# Substitutions in a minibinder against archaeal translation initiation factor 1A

Target sequence: MGKKKVISEEEIRDMVLPVANDVLGIALRLLGFDRVLVRCQDGHERLCRIRGKMKRRVWIREGDVVLVSPWDFQSDKRGDVIWRYTKGHADWLRKNGYLSIQ

Starting binder, 94 residues: MLIDFLIKEAEEIEKFFEKILEALKKNPKLKEIYKNFKISYEFVIKEGVKDFKEFAKKNPDNAKKLIKVFLGFLNDALAMKKYYKKEIIKKLKQ

Predicted starting complex, target first:
């Protein structure tokens, strides 16, 4: 362990990683009413809904790294936020090549 | 025609929110609500109408897709309306 935070094996095990068509992004703006504008690393900005259990437990803030599941229709424009990463997890994602945007 | 009807409905929703935006602008007590409403109007309503029109032009013969996408926009607009109605009432009661 160095002088900087290192993501433990247990923390990695609990972390939601992108699968299939999911895409990482940065929360640009909270619009209220469970909607957030996200800059996704595939180059699309999406108007996203905050889904399910995230609405009750997780505070998304501008600059947070989130996981987006694009919608079936208008998939370049719309999606669902299905996960929010801590700063430690976001740093890990950057260091390990999962996240290339800021 | 379904496309024309849905585009007209989307435009009427846009006009409704434009009227609210202008009313909020005129009331100094609602200045912070106006700032947030303006941003939401731009990204949810104006872009939503634009994106629906683009989708409809690309999918003119698919009524199921057209209705589903329009209802997605309508749901966002209704959620926004409900949210800001509540915020405005709360602020005016202070």
């Amino acid at each position: 362990m160095g002088k900087k935070k290192v993501i433990s094996e247990e923390e990695i095990r609990d972390m939601v990683l992108p699968v299939a068509n999911d895409v990482l992004g940065i929360a640009l703006r909270l619009l209220g009413f469970d909607r957030v504008l996200v800059r996704c690393q595939d180059g699309h900005e999406r108007l996203c809904r905050i889904r399910g259990k995230m609405k009750r437990r997780v505070w998304i803030r501008e600059g947070d790294v989130v996981l987006v599941s694009p919608w079936d229709f208008q998939s370049d424009k719309r999606g669902d936020v299905i996960w929010r990463y801590t700063k430690g997890h976001a740093d890990w994602l950057r260091k390990n090549g999962y996240l290339s945007i800021q | 025609m379904l496309i024309d009807f849905l585009i007209k409905e989307a435009e009427e929703i846009e006009k409704f929110f434009e009227k609210i935006l202008e009313a909020l602008k005129k009331n100094p007590k609602l200045k912070e609500i106006y700032k947030n409403f303006k941003i939401s109007y731009e990204f949810v309503i104006k872009e939503g109408v634009k994106d629906f029109k683009e989708f409809a032009k690309k999918n003119p013969d698919n009524a199921k897709k057209l209705i589903k996408v329009f209802l997605g926009f309508l749901n966002d607009a209704l959620a926004m309306k409900k949210y800001y109605k509540k915020e405005i009432i709360k602020k005016l009661k202070q």

The site on the target combined strand residues, including Leu31, Leu37, Leu47, Arg35, Arg49 and Arg78, with loop residues such as Phe33, Phe73, Gln74 and Lys77. The starting binder met this hydrophobic and basic surface with helices 2 and 3. All structures and binding effects were computed with a model, and none was measured. Each candidate carried one binder substitution and was compared with the running best, initially the starting design.

## 1. F55W

With F55W in helix 2, the candidate ranked about the same as the start. Phe55 had rested against the target's Phe73 and Gln74, whereas tryptophan touched only Gln74. The larger ring brought no evident advantage and was not kept.

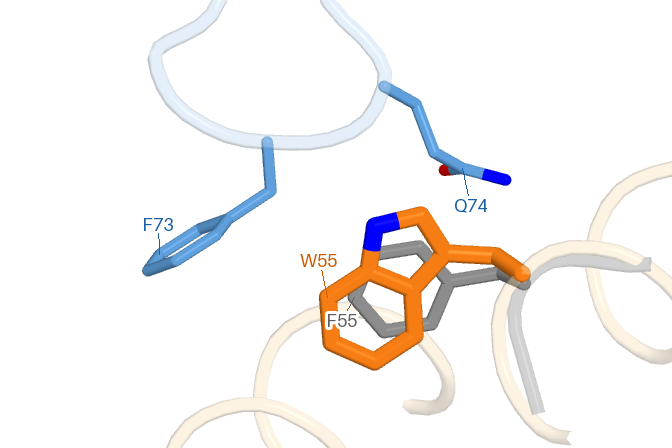
F55W beside target Phe73 and Gln74, with the old side chain gray, the new one orange and target residues blue. These views use one predicted model apiece and draw its polar contacts as dashes; the text counts only contacts that most of the models share.

## 2. Y83R

Y83R in helix 3 was predicted to weaken binding greatly. Tyr83 had lain against the target's Gly32 and Phe33, but the arginine candidate could not be placed reliably on the target. A flexible, charged side chain was probably a poor replacement for a flat ring over this patch.

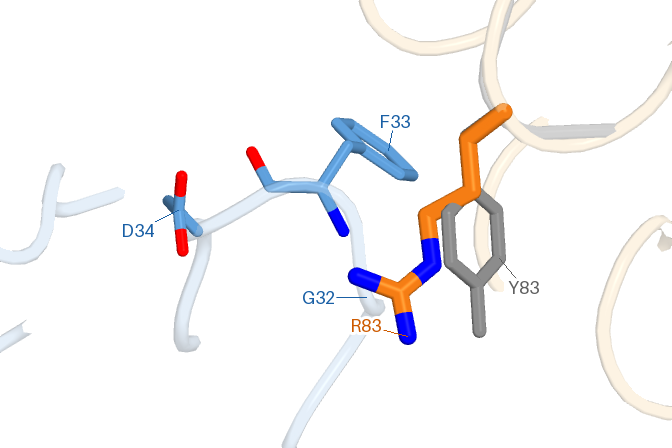
Y83R laid onto the earlier design's pose, with target Gly32, Phe33 and Asp34.

## 3. A79R

The modelled interaction got weaker with A79R in helix 3. Like alanine, arginine touched the target's Phe33, and it added a salt bridge to Asp34. However, it also brought positive charge close to the target's Arg35 and Lys55. That repulsion, or the added length, may have outweighed the new pairing.

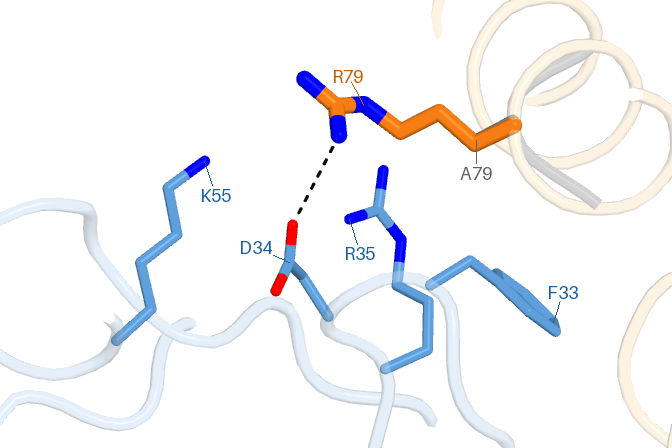
A79R with target Phe33, Asp34, Arg35 and Lys55.

## 4. D76T

The candidate carrying D76T in helix 3 ranked far worse. Asp76 had formed salt bridges with the target's Arg35, Arg49 and Arg78, while neutral threonine only touched and hydrogen-bonded to Arg35. Binder Asp51 picked up a salt bridge to Arg78, but binder Ser40 lost its hydrogen bond to the target's Leu31 backbone and binder Val69 left Gln74. Removing the negative charge from this arginine cluster was the likely cost.

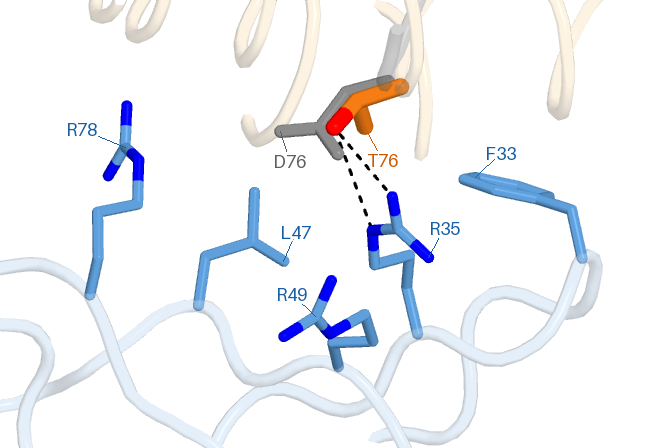
D76T with target Phe33, Arg35, Leu47, Arg49 and Arg78.

## 5. A79M

A79M made the binder less likely to bind, by the model. Methionine touched the target's Phe33, as alanine had, and found no new partner. The contacts did not explain the decline, though together with arginine it suggested that long side chains suited this position poorly.

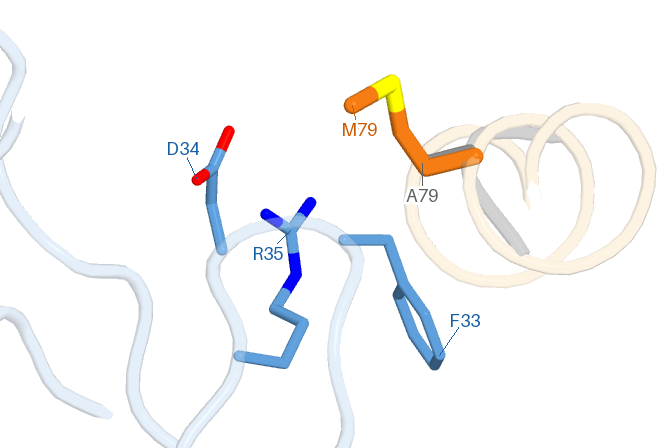
A79M with target Phe33, Asp34 and Arg35.

## 6. V69Y

V69Y in helix 3 was predicted to weaken binding. Val69 had touched the target's Phe73 and Gln74. Tyrosine stayed against Gln74 and hydrogen-bonded to it, but gave up Phe73. Binder Phe55 also lost contact with Gln74, and binder Lys65 with Phe73, so the hydrogen bond may have come at the expense of packing around this loop.

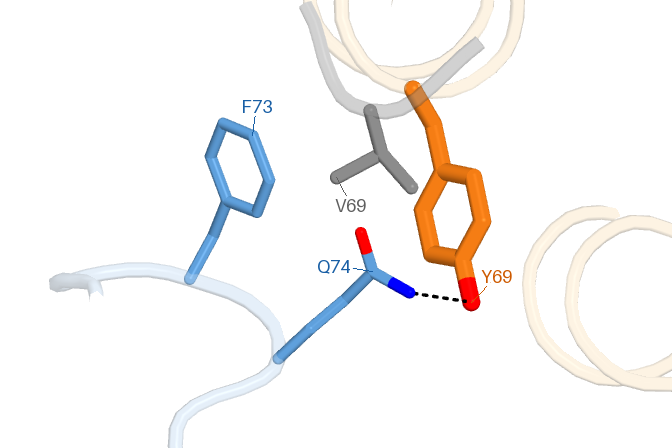
V69Y beside target Phe73 and Gln74.

## 7. M80A

M80A in helix 3 left the modelled interaction essentially unchanged. Alanine still reached the target's Phe33, suggesting that methionine's length was unnecessary. The hydrogen bond from binder Ser40 to the target's Leu31 backbone disappeared without an apparent penalty. The running best kept Met80.

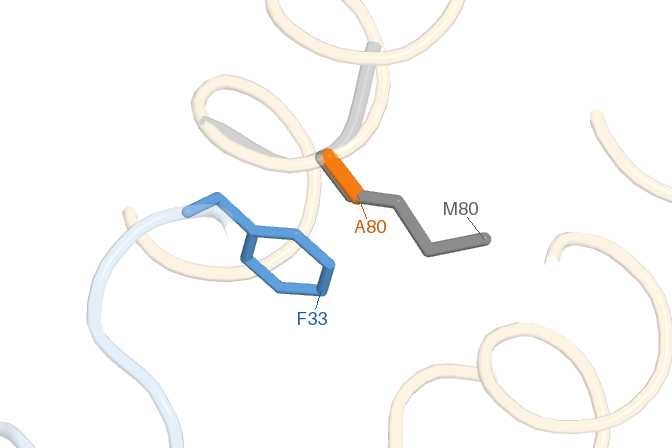
M80A beside target Phe33.

## 8. V44F

With V44F in helix 2, the modelled interaction became much weaker. Val44 had sat against the target's Phe33 and Leu47. Phenylalanine kept those contacts and added Leu31 and Arg35, while binder Phe43 gained Leu31 and Leu47. Further along the interface, binder Phe55 and Val69 both lost the target's Gln74. The ring may have been too bulky, shifting the helices even as it touched more of the target.

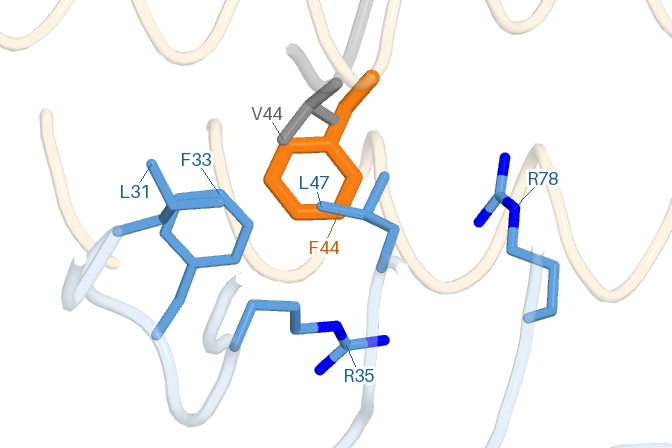
V44F with target Leu31, Phe33, Arg35, Leu47 and Arg78.

## 9. V69A

V69A made no appreciable difference to predicted binding and was not kept. Alanine retained the target's Phe73 but no longer reached Gln74. Binder Lys65 lost Phe73, while binder Phe43 gained contact with the target's Leu31. Valine's branches appeared dispensable.

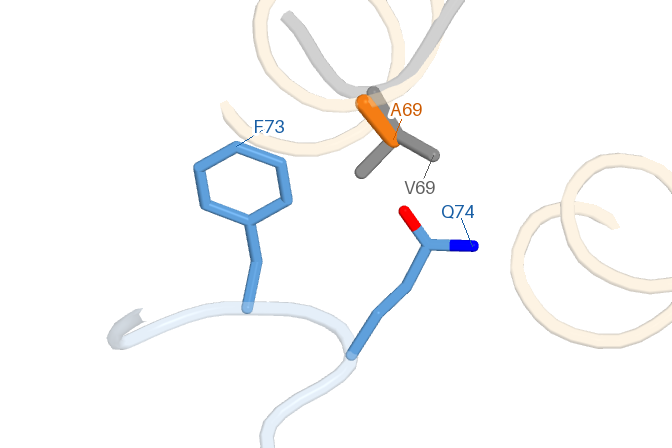
V69A beside target Phe73 and Gln74.

## 10. V69T

The V69T candidate ranked level with the running best, which stayed in place. Threonine, close to valine in shape but more polar, kept the target's Gln74 and lost Phe73. Binder Asp51 gained a backbone hydrogen bond with Gln74, with no net benefit.

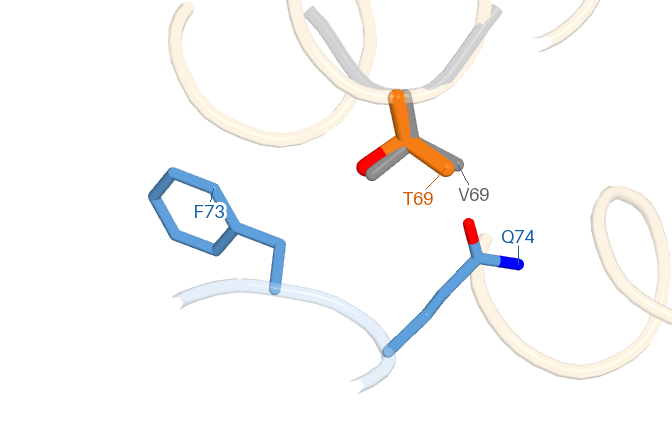
V69T beside target Phe73 and Gln74.

## 11. V69F

By the model, V69F was about as likely to bind as the running best, so valine remained. Phenylalanine touched both Phe73 and Gln74 on the target, although binder Phe55 lost Gln74. Since this ring was tolerated, bulk alone could not explain the tyrosine result. A hydroxyl at the ring's tip may have imposed a less favorable arrangement.

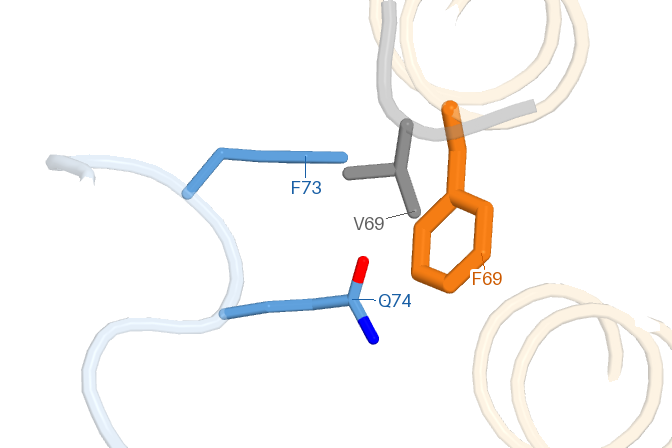
V69F beside target Phe73 and Gln74.

## 12. A79D

A79D was predicted to strengthen binding, and this candidate became the running best. Aspartate preserved alanine's contact with the target's Phe33 and also settled against Arg35, forming a salt bridge. Unlike arginine or methionine, it offered a short side chain with a charge complementary to Arg35, which probably accounted for the gain.

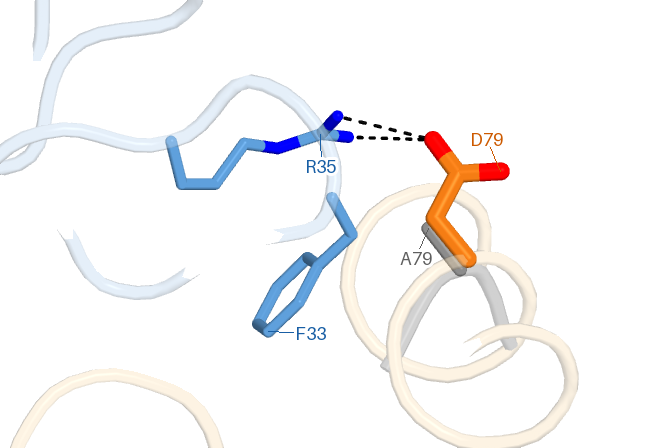
A79D with target Phe33 and Arg35.

## 13. G72N

Adding G72N in helix 3 made the modelled interaction stronger, and it was carried forward with A79D. In the running best, Gly72 had only grazed the target's Trp71 and Arg78. Asparagine rested against Trp71, plausibly filling space that glycine, with no side chain, had left empty.

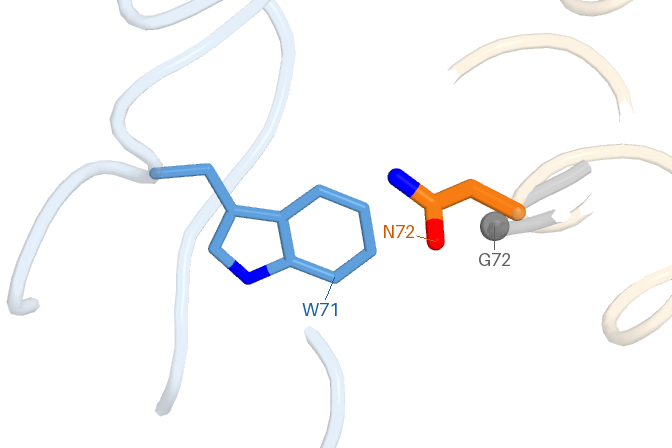
G72N beside target Trp71.

## 14. N36R

N36R in helix 2 ranked about the same and was not adopted. Asn36 had made only marginal contact with the target's Arg29, and arginine found no consistent partner. There was apparently little to lose here, and nothing was gained.

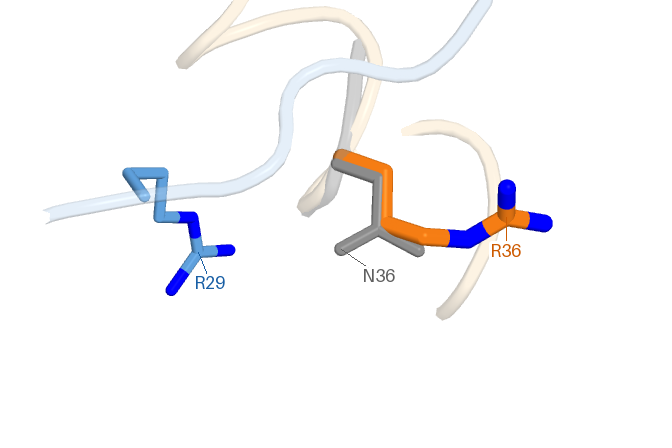
N36R near target Arg29.

## 15. Y84D

Y84D in helix 3 made the candidate far less likely to bind, by the model. Tyr84 had only brushed the target's Leu31 and Phe33, and aspartate made no lasting target contact. Binder Asn36 gained a hydrogen bond to the target's Arg29, but binder Ser40 lost its bond to the Leu31 backbone, and both Ser40 and Val44 came away from Phe33. The tyrosine may have supported the surrounding binder structure, mattering more than its light contact implied.

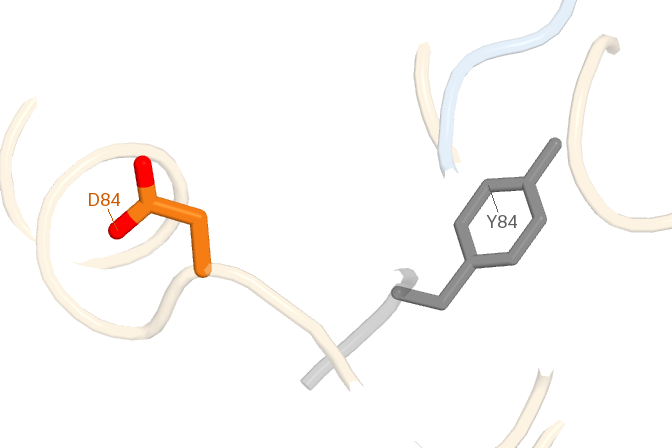
Y84D with the old binder laid onto the new pose, and no target residue close enough to be drawn.

## 16. S40P

The ranking fell sharply with S40P in helix 2. Ser40 had touched the target's Phe33 and hydrogen-bonded to the Leu31 backbone, whereas the proline candidate had no dependable bound position. That hydrogen bond had been lost harmlessly with M80A, so a likelier cause was distortion of the helix by proline, which lacks a backbone amide hydrogen.

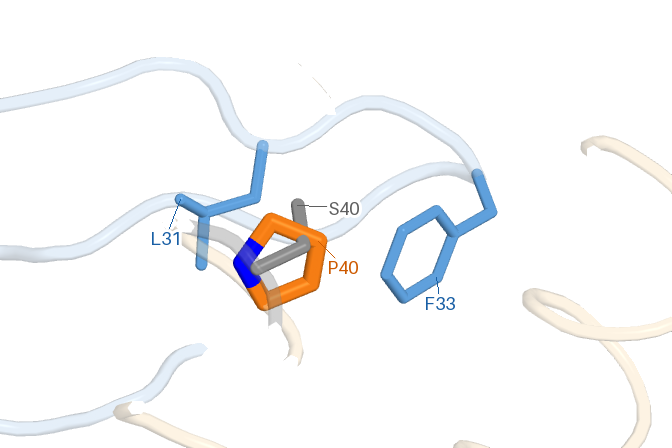
S40P laid onto the earlier design's pose, with target Leu31 and Phe33.

## 17. K65S

Predicted binding held steady with K65S in helix 3. Serine touched the target's Phe73 just as lysine had, suggesting that neither length nor positive charge mattered much here. The running best retained Lys65.

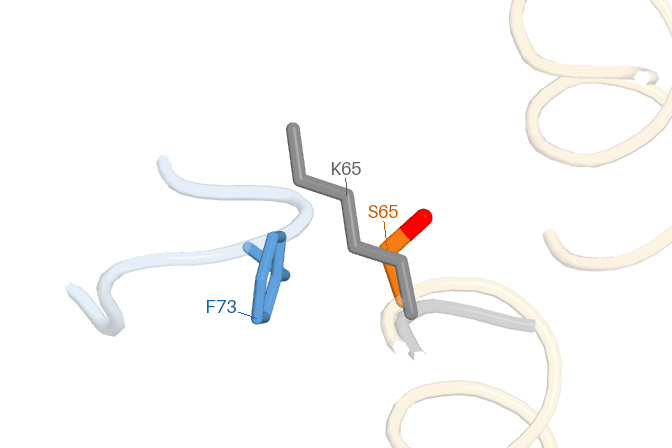
K65S beside target Phe73.

## 18. D76E

The candidate with D76E ranked better and became the running best. At this stage Asp76 had been forming salt bridges with the target's Arg35 and Arg78. Glutamate, longer by a methylene group, kept both and also reached Trp71. Keeping the charge while extending the packing probably helped, although other contacts shifted too.

Binder Asn36 gained a hydrogen bond to the target's Arg29, and both Asn36 and binder Ile39 moved against Leu31. Meanwhile, binder Ser40 lost its bond to the target's Leu31 backbone, binder Val44 left Leu47, and binder Lys65 left Phe73.

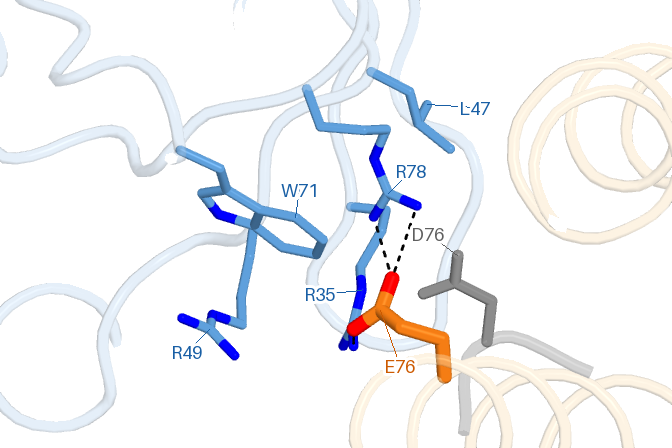
D76E with target Arg35, Leu47, Arg49, Trp71 and Arg78.

## 19. F55H

F55H left the modelled interaction about as strong as before and was not kept. Phe55 had rested on the target's Phe73, which histidine scarcely reached, but binder Asn72 took up contact with that ring. Binder Glu47 lost its packing against the target's Lys77, and binder Asp51 its hydrogen bond to Gln74, while binder Lys50 moved away from the similarly charged Lys77. These gains and losses may have balanced out.

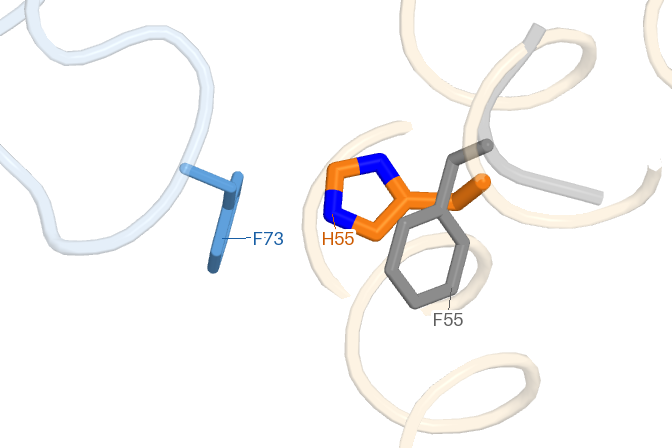
F55H near target Phe73.

## The final design and what the target favors

The best design overall was candidate 18, which combined A79D, G72N and D76E. It ranked far better than the start, and its interface was predicted with confidence.

Final sequence: MLIDFLIKEAEEIEKFFEKILEALKKNPKLKEIYKNFKISYEFVIKEGVKDFKEFAKKNPDNAKKLIKVFLNFLNEALDMKKYYKKEIIKKLKQ

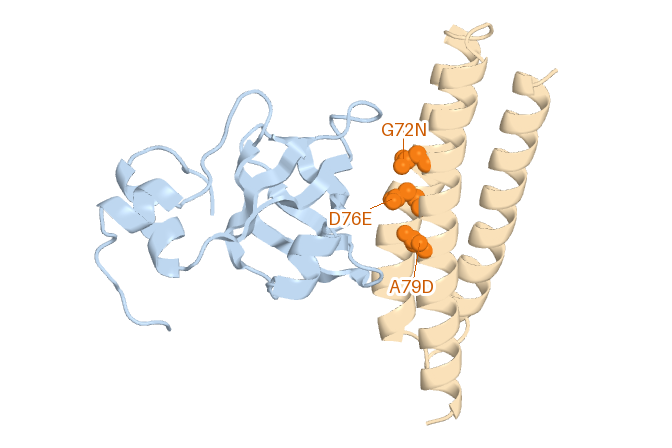
The final complex, with the target pale blue, the binder pale orange and side chains that differ from the start shown as orange spheres.

The predictions favored acidic side chains on helix 3 facing the target's arginines. At binder position 76, glutamate paired with Arg35 and Arg78 and outranked aspartate, while neutral threonine fared far worse. Position 79 favored a short aspartate against Arg35 over alanine, and disfavored long arginine or methionine. The target's Trp71 offered further packing, reached by binder Asn72 and Glu76.

Around the target's Phe33, the predictions favored keeping binder Tyr83 and Tyr84, a compact valine at 44 and serine at 40. Tyr84 ended up touching Phe33 and hydrogen-bonding to the Leu31 backbone. The changes to avoid were arginine at 83, aspartate at 84, a bulky ring at 44 and proline at 40, while position 80 tolerated alanine. Binder Ile39 and Phe43 covered the target's strands, and binder Glu47 and Asp51 paired with its Lys77, but these positions were never varied.

Binder positions 55, 65 and 69, facing the target's Phe73 and Gln74, were more permissive, as was position 36. None of the substitutions there improved predicted binding, and only tyrosine at 69 weakened it.